# Reading an antibody interface on a bacterial toxin, mutation by mutation

The target is the cytotoxic translational repressor of a bacterial toxin-antitoxin stability system, and the chain shown may be only one domain of it. The binder is an antibody Fv, with one heavy-chain and one light-chain variable domain. Every structure and every binding effect described here is a computed prediction; nothing was measured in a laboratory. Residues are numbered sequentially along each chain as shown, not by an antibody scheme.

Target sequence: MKTLIIQPKALKQLRRIPERSVIIDKCEELKQFPLCANVKSLVNHKYPYRFPVGRYRVFFQLIGDALSVVSIEEVKKRNERTY

Starting design, heavy chain and light chain: VH: QVQLVQSGAEVKKPGSSVKVSCKASGGDSDDDEFGWVRQAPGQGLEWVGSVDLDSGTTNYARKFQGRVTITADKSSNIAYMELTSLRFEDTAVYYCARLDGTLRIDSDPTLRYFMDVWGQGTTVTVSS VL: QSALTQPPSASGSPGQSVTISCTGTYNIIGGDNGISWYQQHAGKVPKLMIFEVIFRASGVPDRFSGSKSGNTASLTVSGLQAEDEADYYCSSHVRGTHTFVFGGGTKLTVL

The two are predicted to dock like this:
């Protein structure tokens, strides 16, 4: 099982999202990466992975020895630019 | 980009008090918490305490309980540290720092804090 | 006297790697507390290098890395450069009391 950590930027984004508890609960599925569903690998993006939760997109990467940590970096609305 | 600017150097006598200010600018003020760390000449870093700008909640190192008061003015983004009954060993540079944190999702999901932005320091000299 | 023990000094030649240790008890290092590392050049303010054991602060080069095993946290500086000469402090955020403990500091010399 991987460790799930939410970084300061994502925490600040989540504070402004009413559905934040739903998003956090859904992100627990990422502890089983790569055996979890609905993850997309991104090309030419700041972060290598994206995970949908309703109208939101969770951007993350793997960090640490043996890539044991899922690091949640940003949480954005589906219709926002992701540059 | 948050910047922290502290008040100027102070020279105080034993038994007196000092109040140091720390003004934050350029950042997101939501949920900001400010800490105070001191460094005596030639010595390492020592935690003094903190204040949450929004709630006013404080935490003090046990060594300083009873002598330190840390406050905040949310409207101006200024944190203050007041240390009373000054002793010669209180001579130090006093730094303010912004606390930020990560959340680990586990059975005890509390924040793990660190000091990401530091003020320039305020030298307090206690001498007779 | 600090609850976190660091070696007082460390050294390496340019291009080499140096590891600075930070040892404490389970309740300070080995458990679930946040571990961070700060760099302080002579006469300057401290700067955050590593937080939550492994994450580099913004602008910190890849050659700085952190780890933890048991009751020991480690800062590794690879590819040493002259500007890495500084004092390095580990710190634990003690979650139960919302207080911080600092190590005594390590003076890193680049030979």
């Amino acid at each position: 099982m991987k460790t799930l950590i939410i970084q300061p930027k994502a925490l600040k984004q989540l504070r402004r999202i009413p559905e934040r508890s739903v998003i956090i609960d859904k992100c627990e599925e990422l502890k089983q990466f790569p055996l979890c569903a609905n993850v997309k690998s991104l090309v030419n993006h700041k972060y290598p992975y994206r995970f949908p939760v309703g109208r939101y997109r969770v951007f993350f990467q793997l960090i640490g020895d043996a890539l044991s940590v899922v690091s949640i970096e940003e949480v954005k609305k589906r219709n926002e630019r992701t540059y | 980009q948050v910047q922290l600017v502290q008040s100027g150097a102070e020279v105080k006598k034993p038994g007196s008090s000092v109040k140091v200010s720390c003004k934050a600018s350029g950042g997101d003020s939501d949920d900001d918490e400010f800490g105070w760390v001191r460094q005596a000449p030639g010595q390492g870093l020592e935690w003094v305490g903190s204040v949450d700008l929004d709630s006013g909640t404080t935490n003090y190192a046990r060594k300083f309980q009873g002598r330190v008061t840390i406050t905040a003015d949310k409207s101006s983004n200024i944190a203050y540290m007041e240390l009373t009954s000054l002793r010669f060993e209180d001579t130090a540079v006093y730094y303010c720092a912004r606390l930020d944190g990560t959340l680990r999702i586990d059975s005890d999901p509390t924040l793990r804090y660190f000091m990401d932005v530091w003020g320039q320091g305020t030298t307090v000299t206690v001498s007779s | 006297q600090s609850a976190l023990t660091q070696p007082p000094s460390a050294s390496g030649s340019p291009g080499q790697s140096v590891t600075i240790s930070c040892t404490g008890t389970y309740n300070i290092i080995g458990g679930d507390n946040g571990i961070s590392w700060y760099q302080q050049h002579a006469g300057k303010v401290p700067k955050l290098m590593i937080f939550e054991v492994i994450f580099r602060a913004s602008g910190v080069p890849d050659r700085f890395s952190g780890s933890k095993s048991g009751n020991t946290a480690s800062l590794t500086v690879s590819g040493l450069q002259a500007e890495d000469e500084a004092d390095y402090y580990c710190s634990s955020h003690v979650r139960g009391t919302h207080t911080f403990v600092f190590g005594g500091g390590t003076k890193l010399t680049v030979l």

In the starting model, the long heavy-chain CDR-H3 loop does most of the work. Leu103 and Ile105 pair backbone to backbone with target Ile6 and Leu4, so the loop runs alongside a target strand. Their side chains rest on greasy target residues, including Ile6 and Leu11. Thr102 and Arg104 lie against target Ile5 and its neighbors, while Asp100 sits against target Pro8. Arg98 is less comfortable, with its positive charge close to target Lys12. To one side, heavy-chain Asp31 in CDR-H1 forms a salt bridge with target Arg15. From the light chain, Ile54 and Phe55 in CDR-L2 cover target Ile63, and Phe55 also reaches Ile5 and Gln7.

Each round changes one or two residues in the best design so far, called the reference.

Round 1. The mutation is heavy-chain Gly101→Pro, in CDR-H3. Glycine has no side chain, and here it only grazes target Pro8 and Leu11. What Gly101→Pro produces, where the target is concerned, is predicted to be much tighter binding, so it becomes the new reference. Pro101 still makes only light contact, now with target Gln7 as well as Pro8 and Leu11. Nearby, the backbone of heavy-chain Asp106 gains a hydrogen bond to target Lys31, while Ile105 loses its contact with Ile6. Proline is much more rigid than glycine, so a likely reason is that it helps hold the loop in its binding shape.

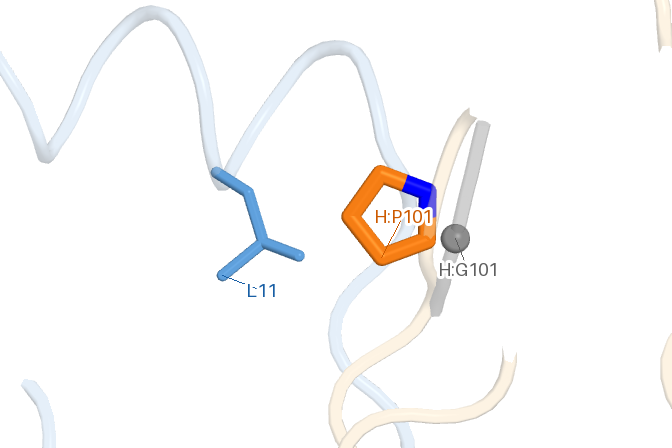
Heavy-chain Gly101→Pro beside target Leu11, with the old side chain in gray, the new one in orange and the target in blue. Each close-up shows one of several predicted models, with close polar atoms joined by dashes; only those that persist from model to model count as bonds in the text.

Round 2. Two CDR-H3 mutations arrive together: heavy-chain Asp100→Glu and Asp108→Ser. Asp100 lies against target Pro8, whereas Asp108 has no lasting contact with the target. Modeling suggests that, upon this pair of mutations, the binder gains affinity for the target, by a plain margin. Both are carried forward. Glu100 now forms a salt bridge with target Lys12, and Ser108 remains out of contact. The longer side chain at position 100 may help by reaching Lys12, but the two changes were not tested apart, so neither can claim the gain.

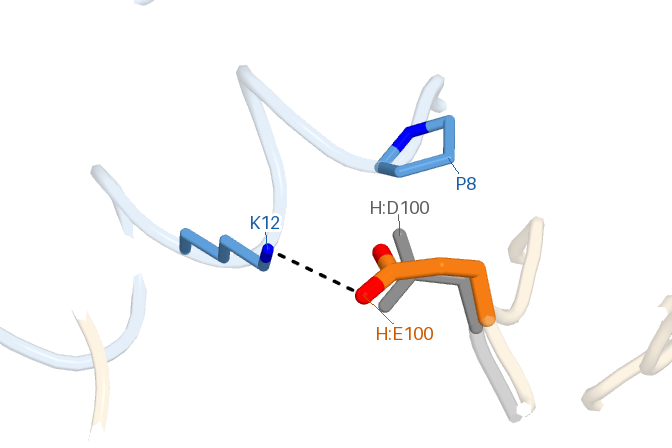
Heavy-chain Asp100→Glu, shown with target Pro8 and Lys12.

Round 3. The mutation is heavy-chain Phe114→Leu, near the end of CDR-H3. The ring of Phe114 rests against target Pro8. Against the reference, the Phe114→Leu variant is predicted to lose heavily on affinity, and the reference stands. Leu114 has only slight contact with Pro8, and a new hydrogen bond between heavy-chain Asp106 and target Thr3 does not make up the difference. Leucine is greasy too, but it lacks the flat aromatic face that suits a proline, which is the probable cause.

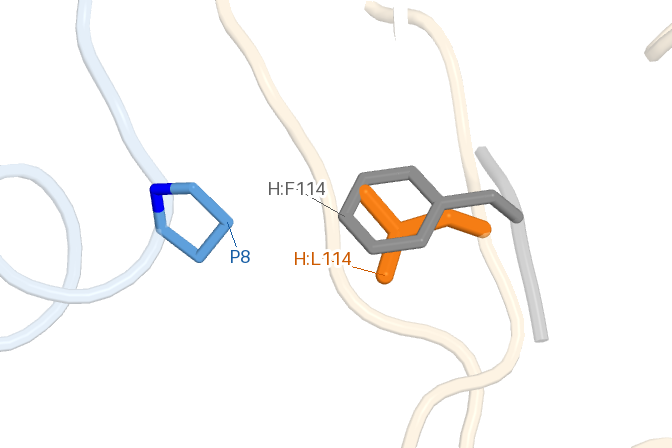
Heavy-chain Phe114→Leu, shown with target Pro8.

Round 4. The mutation is heavy-chain Leu53→Ile, in CDR-H2. Leu53 has no lasting contact with the target. The verdict on Leu53→Ile is essentially unchanged binding, as predicted, and the reference stays as it was. Ile53 does not touch the target either, although light-chain Glu52 now leans on target Ile5. Swapping one greasy residue for another of the same size, away from the interface, would be expected to matter little.

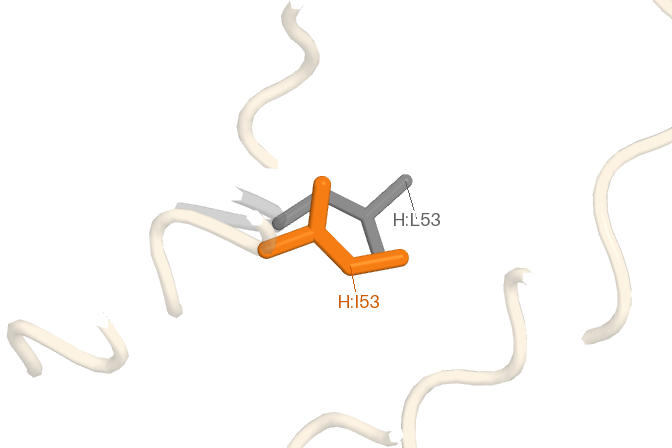
Heavy-chain Leu53→Ile, with no target residue close enough to be drawn.

Round 5. Two mutations are made, one on each chain: heavy-chain Ile105→Val and light-chain Phe51→Leu. Ile105 is in CDR-H3, where its backbone bonds to target Leu4 and Lys31 and its side chain covers Leu4 and Glu28. Phe51, a framework residue, lies against target Gln7. What this pair produces, where the target is concerned, is predicted to be much weaker binding, so neither mutation is kept. Val105 retains the backbone bonds and even touches target Ile6 and Ile24, while Leu51 has little hold on Gln7. The Asp106 backbone bond to Lys31 also disappears. Both new side chains are smaller than the old ones, which may leave the interface less well filled, but the pair cannot show which loss matters more.

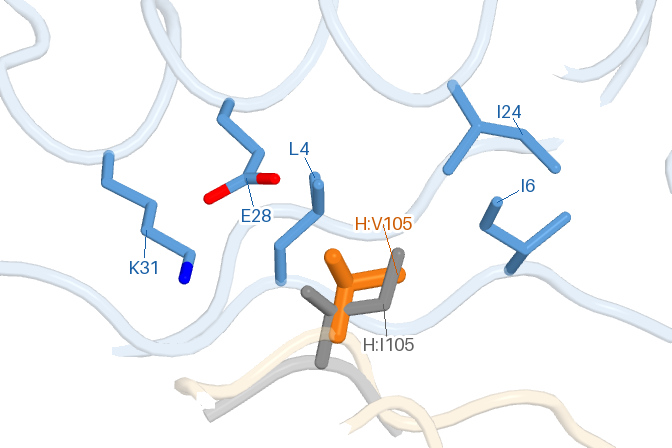
Heavy-chain Ile105→Val, shown with target Leu4, Ile6, Ile24, Glu28 and Lys31.

Round 6. The mutation is heavy-chain Pro109→Ala, in a part of CDR-H3 where the side chain has no steady contact with the target. Modeling suggests that, upon Pro109→Ala, the binder roughly retains its affinity for the target. The reference is unchanged. Ala109 is equally remote, and although the Ile105 backbone bond to target Lys31 is absent from this model, the prediction hardly moves. Proline's stiffness does not seem to be needed here, in contrast to position 101.

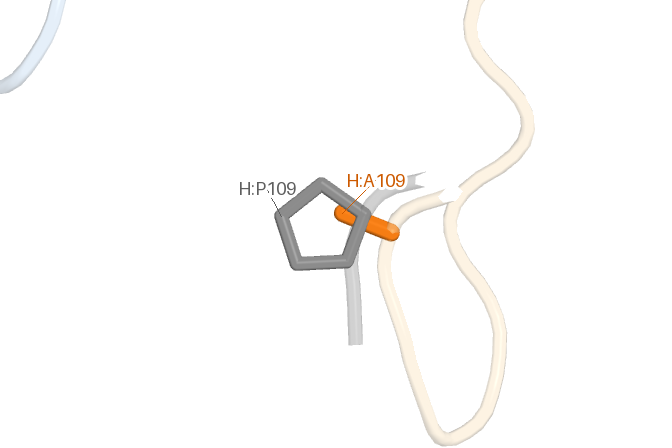
Heavy-chain Pro109→Ala, with no target residue close enough to be drawn.

Round 7. Two heavy-chain mutations are paired: Ser29→Ala in CDR-H1 and Phe114→Ile in CDR-H3. Ser29 just brushes target Arg15, and Phe114 lies against target Pro8. Against the reference, the double variant is predicted to lose on affinity by a large margin, and it is set aside. Ala29 no longer meets the target, Ile114 has only a faint contact with Pro8, and the Ile105 backbone bond to Lys31 is missing. Losing the aromatic ring at 114 is a plausible cause, in line with the leucine result, though Ser29→Ala may contribute.

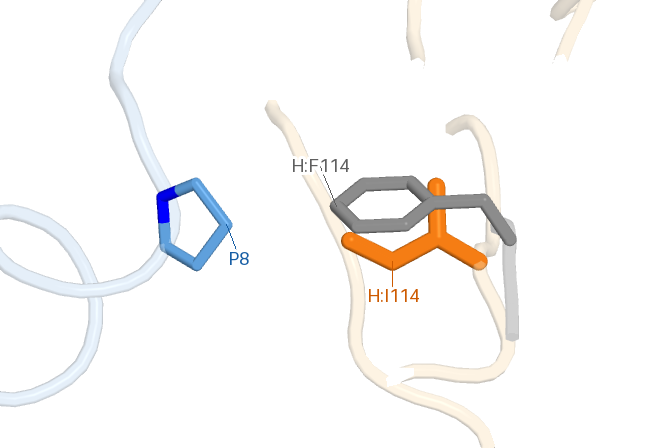
Heavy-chain Phe114→Ile, shown with target Pro8.

Round 8. Two neighbors in CDR-H3 change together: heavy-chain Thr102→Glu and Arg104→Asp. Thr102 sits on target Ile5 and Pro8, and Arg104 lies along Thr3 and Ile5. The verdict on the pair is sharply reduced binding, again as a prediction, and the reference remains. The model does not place this variant reliably on the target, so its new contacts cannot be described. Two acids would be poorly suited to a surface centered on greasy Ile5, which may be why the fit fails. The separate effects remain unknown.

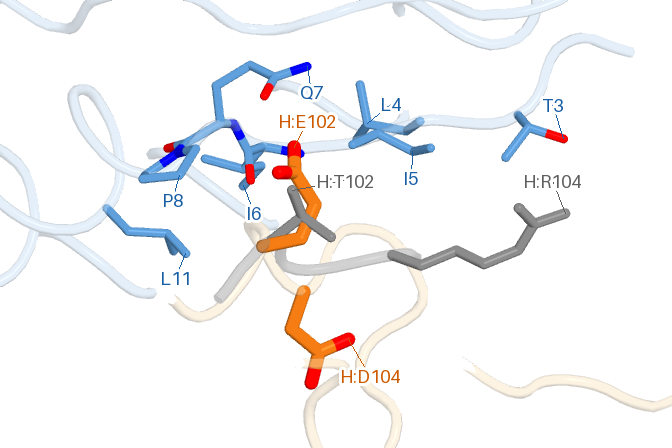
Heavy-chain Thr102→Glu and Arg104→Asp laid onto the earlier design's pose, with target Thr3, Leu4, Ile5, Ile6, Gln7, Pro8 and Leu11.

Round 9. The mutation is heavy-chain Leu103→Ile, in the middle of CDR-H3. Leu103 pairs through its backbone with target Ile6, and its side chain covers Ile6 and Leu11. What Leu103→Ile produces, where the target is concerned, is predicted to be far weaker binding, and the reference holds. Yet Ile103 keeps every one of those contacts, and heavy-chain Ile105 and light-chain Glu52 even pick up new ones with target Lys31 and Ile5. The contacts therefore do not explain the drop. Isoleucine has the same size but branches closer to the backbone, so a poorer fit of shape is one possibility.

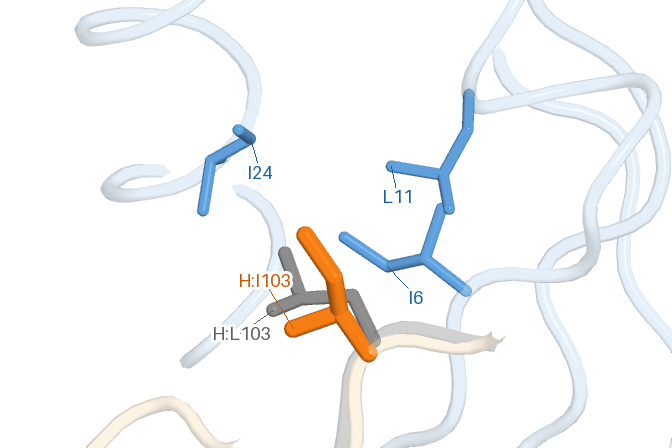
Heavy-chain Leu103→Ile, shown with target Ile6, Leu11 and Ile24.

Round 10. The mutation is heavy-chain Asp52→Asn, in CDR-H2. Asp52 has no steady contact with the target. Modeling suggests that, upon Asp52→Asn, the binder gains affinity for the target, by a plain margin, and Asn52 joins the reference. The new residue does not touch the target either. Instead, two CDR-H1 acids form salt bridges: Asp30 with target Arg16, and Asp32 with Arg15. Removing a negative charge from an acid-rich binding site may ease repulsion among its loops, though the contacts alone do not prove it.

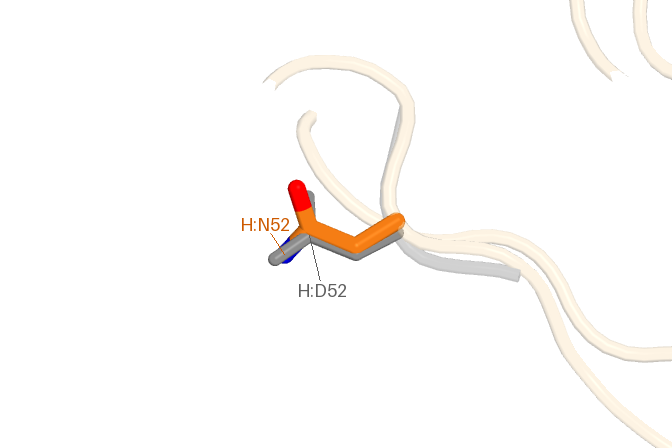
Heavy-chain Asp52→Asn, with no target residue close enough to be drawn.

Round 11. Heavy-chain Phe114→Leu returns, now tested on the reference that carries Asn52. Phe114 still rests against target Pro8. Against this reference, the Phe114→Leu variant is again predicted to lose on affinity, this time by a plain rather than a large margin. Phenylalanine stays. Leu114 makes only slight contact with Pro8, and heavy-chain Thr102 loses its place on target Ile5. The earlier inference still fits: an aromatic ring suits this proline better than a branched aliphatic chain does.

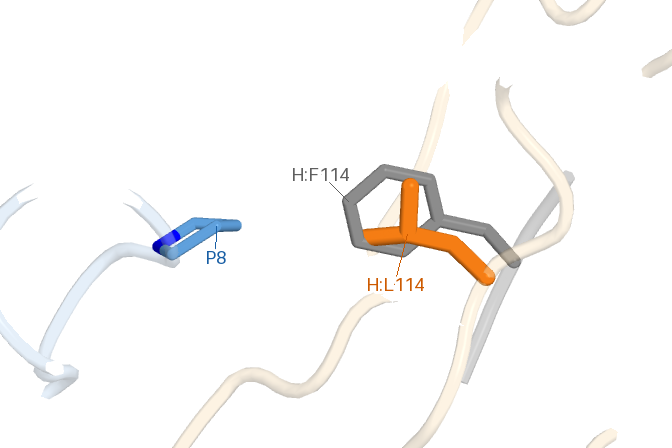
Heavy-chain Phe114→Leu in the updated reference, shown with target Pro8.

Round 12. The mutation is heavy-chain Ile105→Asp, in CDR-H3. Ile105 lies on target Leu4, with backbone bonds to Leu4 and Lys31. The verdict on Ile105→Asp is greatly reduced binding, according to the prediction, and isoleucine is retained. Asp105 keeps the backbone bonds and adds a salt bridge with Lys31, but its negative charge also sits close to that of target Glu28. The Asp32 bridge to Arg15 and the Asp106 backbone bond to Lys31 are both lost. A small charged group is probably a poor replacement for a greasy one against Leu4.

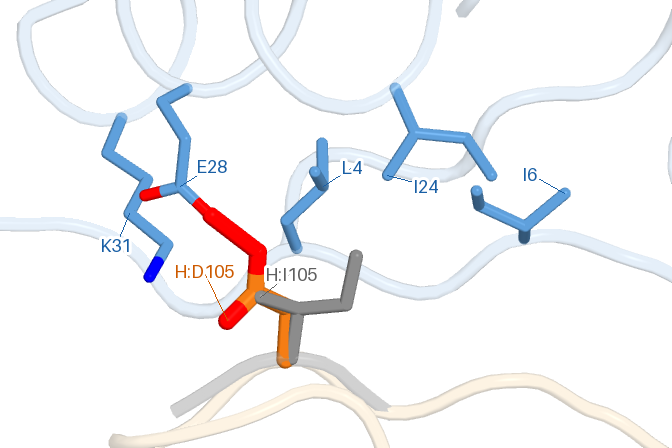
Heavy-chain Ile105→Asp, shown with target Leu4, Ile6, Ile24, Glu28 and Lys31.

Round 13. The mutation is heavy-chain Asp32→Glu, in CDR-H1, where Asp32 forms a salt bridge with target Arg15. What Asp32→Glu produces, where the target is concerned, is predicted to be nearly unaltered binding, so the reference does not change. Glu32 has the same charge but no steady contact with the target in this model. The Arg15 bridge thus appears to add little by itself, perhaps because such a bond at a surface competes with water.

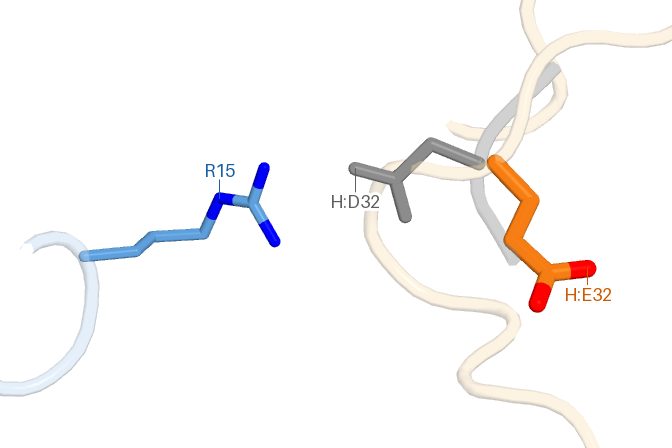
Heavy-chain Asp32→Glu, shown with target Arg15.

Round 14. Two light-chain mutations come together: Phe51→Leu in the framework and Phe55→Asp in CDR-L2. Phe51 lies on target Gln7, while Phe55 spreads over Ile5, Gln7, Ile63 and Ser71. Modeling suggests that, upon this double mutation, the binder loses affinity for the target, by a plain margin. Both phenylalanines stay. Leu51 has little contact with Gln7, and Asp55 keeps Ile63 while forming a hydrogen bond to Gln7. Small new contacts from heavy-chain Thr102 and light-chain Ile54 do not compensate. Trading a large greasy ring for a small acid beside two isoleucines is a likely part of the cost, but the pair leaves the shares unsettled.

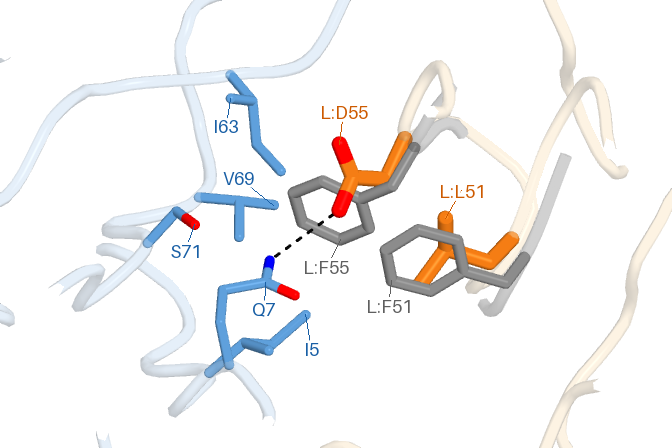
Light-chain Phe51→Leu and Phe55→Asp, shown with target Ile5, Gln7, Ile63, Val69 and Ser71.

Round 15. The mutation is heavy-chain Glu100→Met, in CDR-H3. Glu100 touches target Pro8 and forms a salt bridge with Lys12. Against the reference, the Glu100→Met variant is predicted to tie on affinity, near enough, and Glu100 remains. Met100 gives up the bridge but lies along Lys12 instead. Contact between its long, greasy side chain and the carbon chain of the lysine may offset the lost charge pairing.

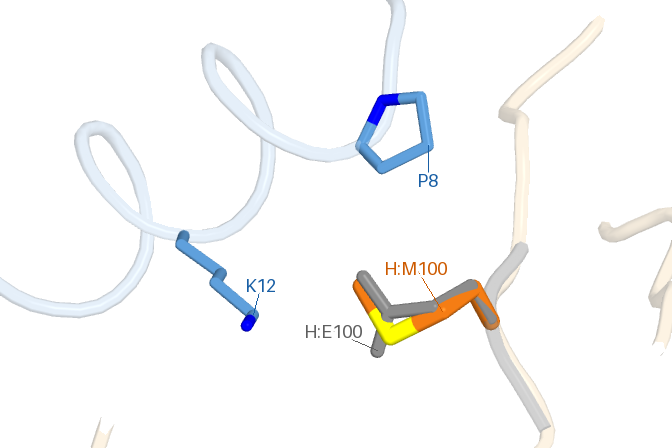
Heavy-chain Glu100→Met, shown with target Pro8 and Lys12.

The best design overall is therefore the reference set in round 10, with heavy-chain Pro101, Glu100, Ser108 and Asn52. It is predicted to bind far better than the starting design, and its modelled interface is confident.

Final design, heavy chain and light chain: VH: QVQLVQSGAEVKKPGSSVKVSCKASGGDSDDDEFGWVRQAPGQGLEWVGSVNLDSGTTNYARKFQGRVTITADKSSNIAYMELTSLRFEDTAVYYCARLEPTLRIDSSPTLRYFMDVWGQGTTVTVSS VL: QSALTQPPSASGSPGQSVTISCTGTYNIIGGDNGISWYQQHAGKVPKLMIFEVIFRASGVPDRFSGSKSGNTASLTVSGLQAEDEADYYCSSHVRGTHTFVFGGGTKLTVL

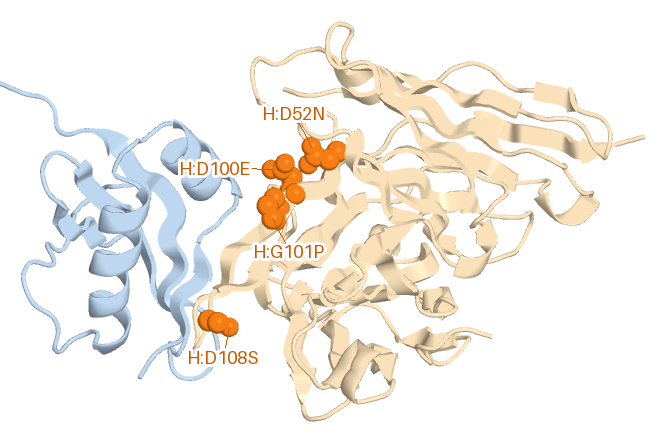
The whole final complex, with the target in pale blue, the binder in pale orange and the side chains that differ from the start as orange spheres.

What does this target want from a binder? The predictions favor a CDR-H3 loop that runs along the target strand around Leu4 and Ile6, with greasy side chains of the right shape. Leucine is favored at heavy-chain 103, where even isoleucine costs a great deal. Isoleucine is favored at 105, where aspartate fails despite a new salt bridge; valine also did badly, but only alongside a light-chain change. Position 114 calls for phenylalanine against target Pro8, since leucine fell short twice and isoleucine once, in a pair. Proline at 101 is the clearest single gain, probably through stiffness.

Charge helps less simply. At heavy-chain 100, a long side chain that reaches Lys12 seems to suffice, whether glutamate or methionine. Acids in CDR-H1 can meet Arg15 and Arg16, but the Arg15 bridge looks dispensable, and an acid at position 52 is better replaced by asparagine. Acids at 102 and 104 together are best avoided near Ile5. On the light chain, the predictions favor keeping Phe51 and Phe55 as broad cover over Gln7 and Ile63, though their separate contributions remain open. Heavy-chain positions 53 and 109 tolerated the one change tried at each, so they look like freer ground.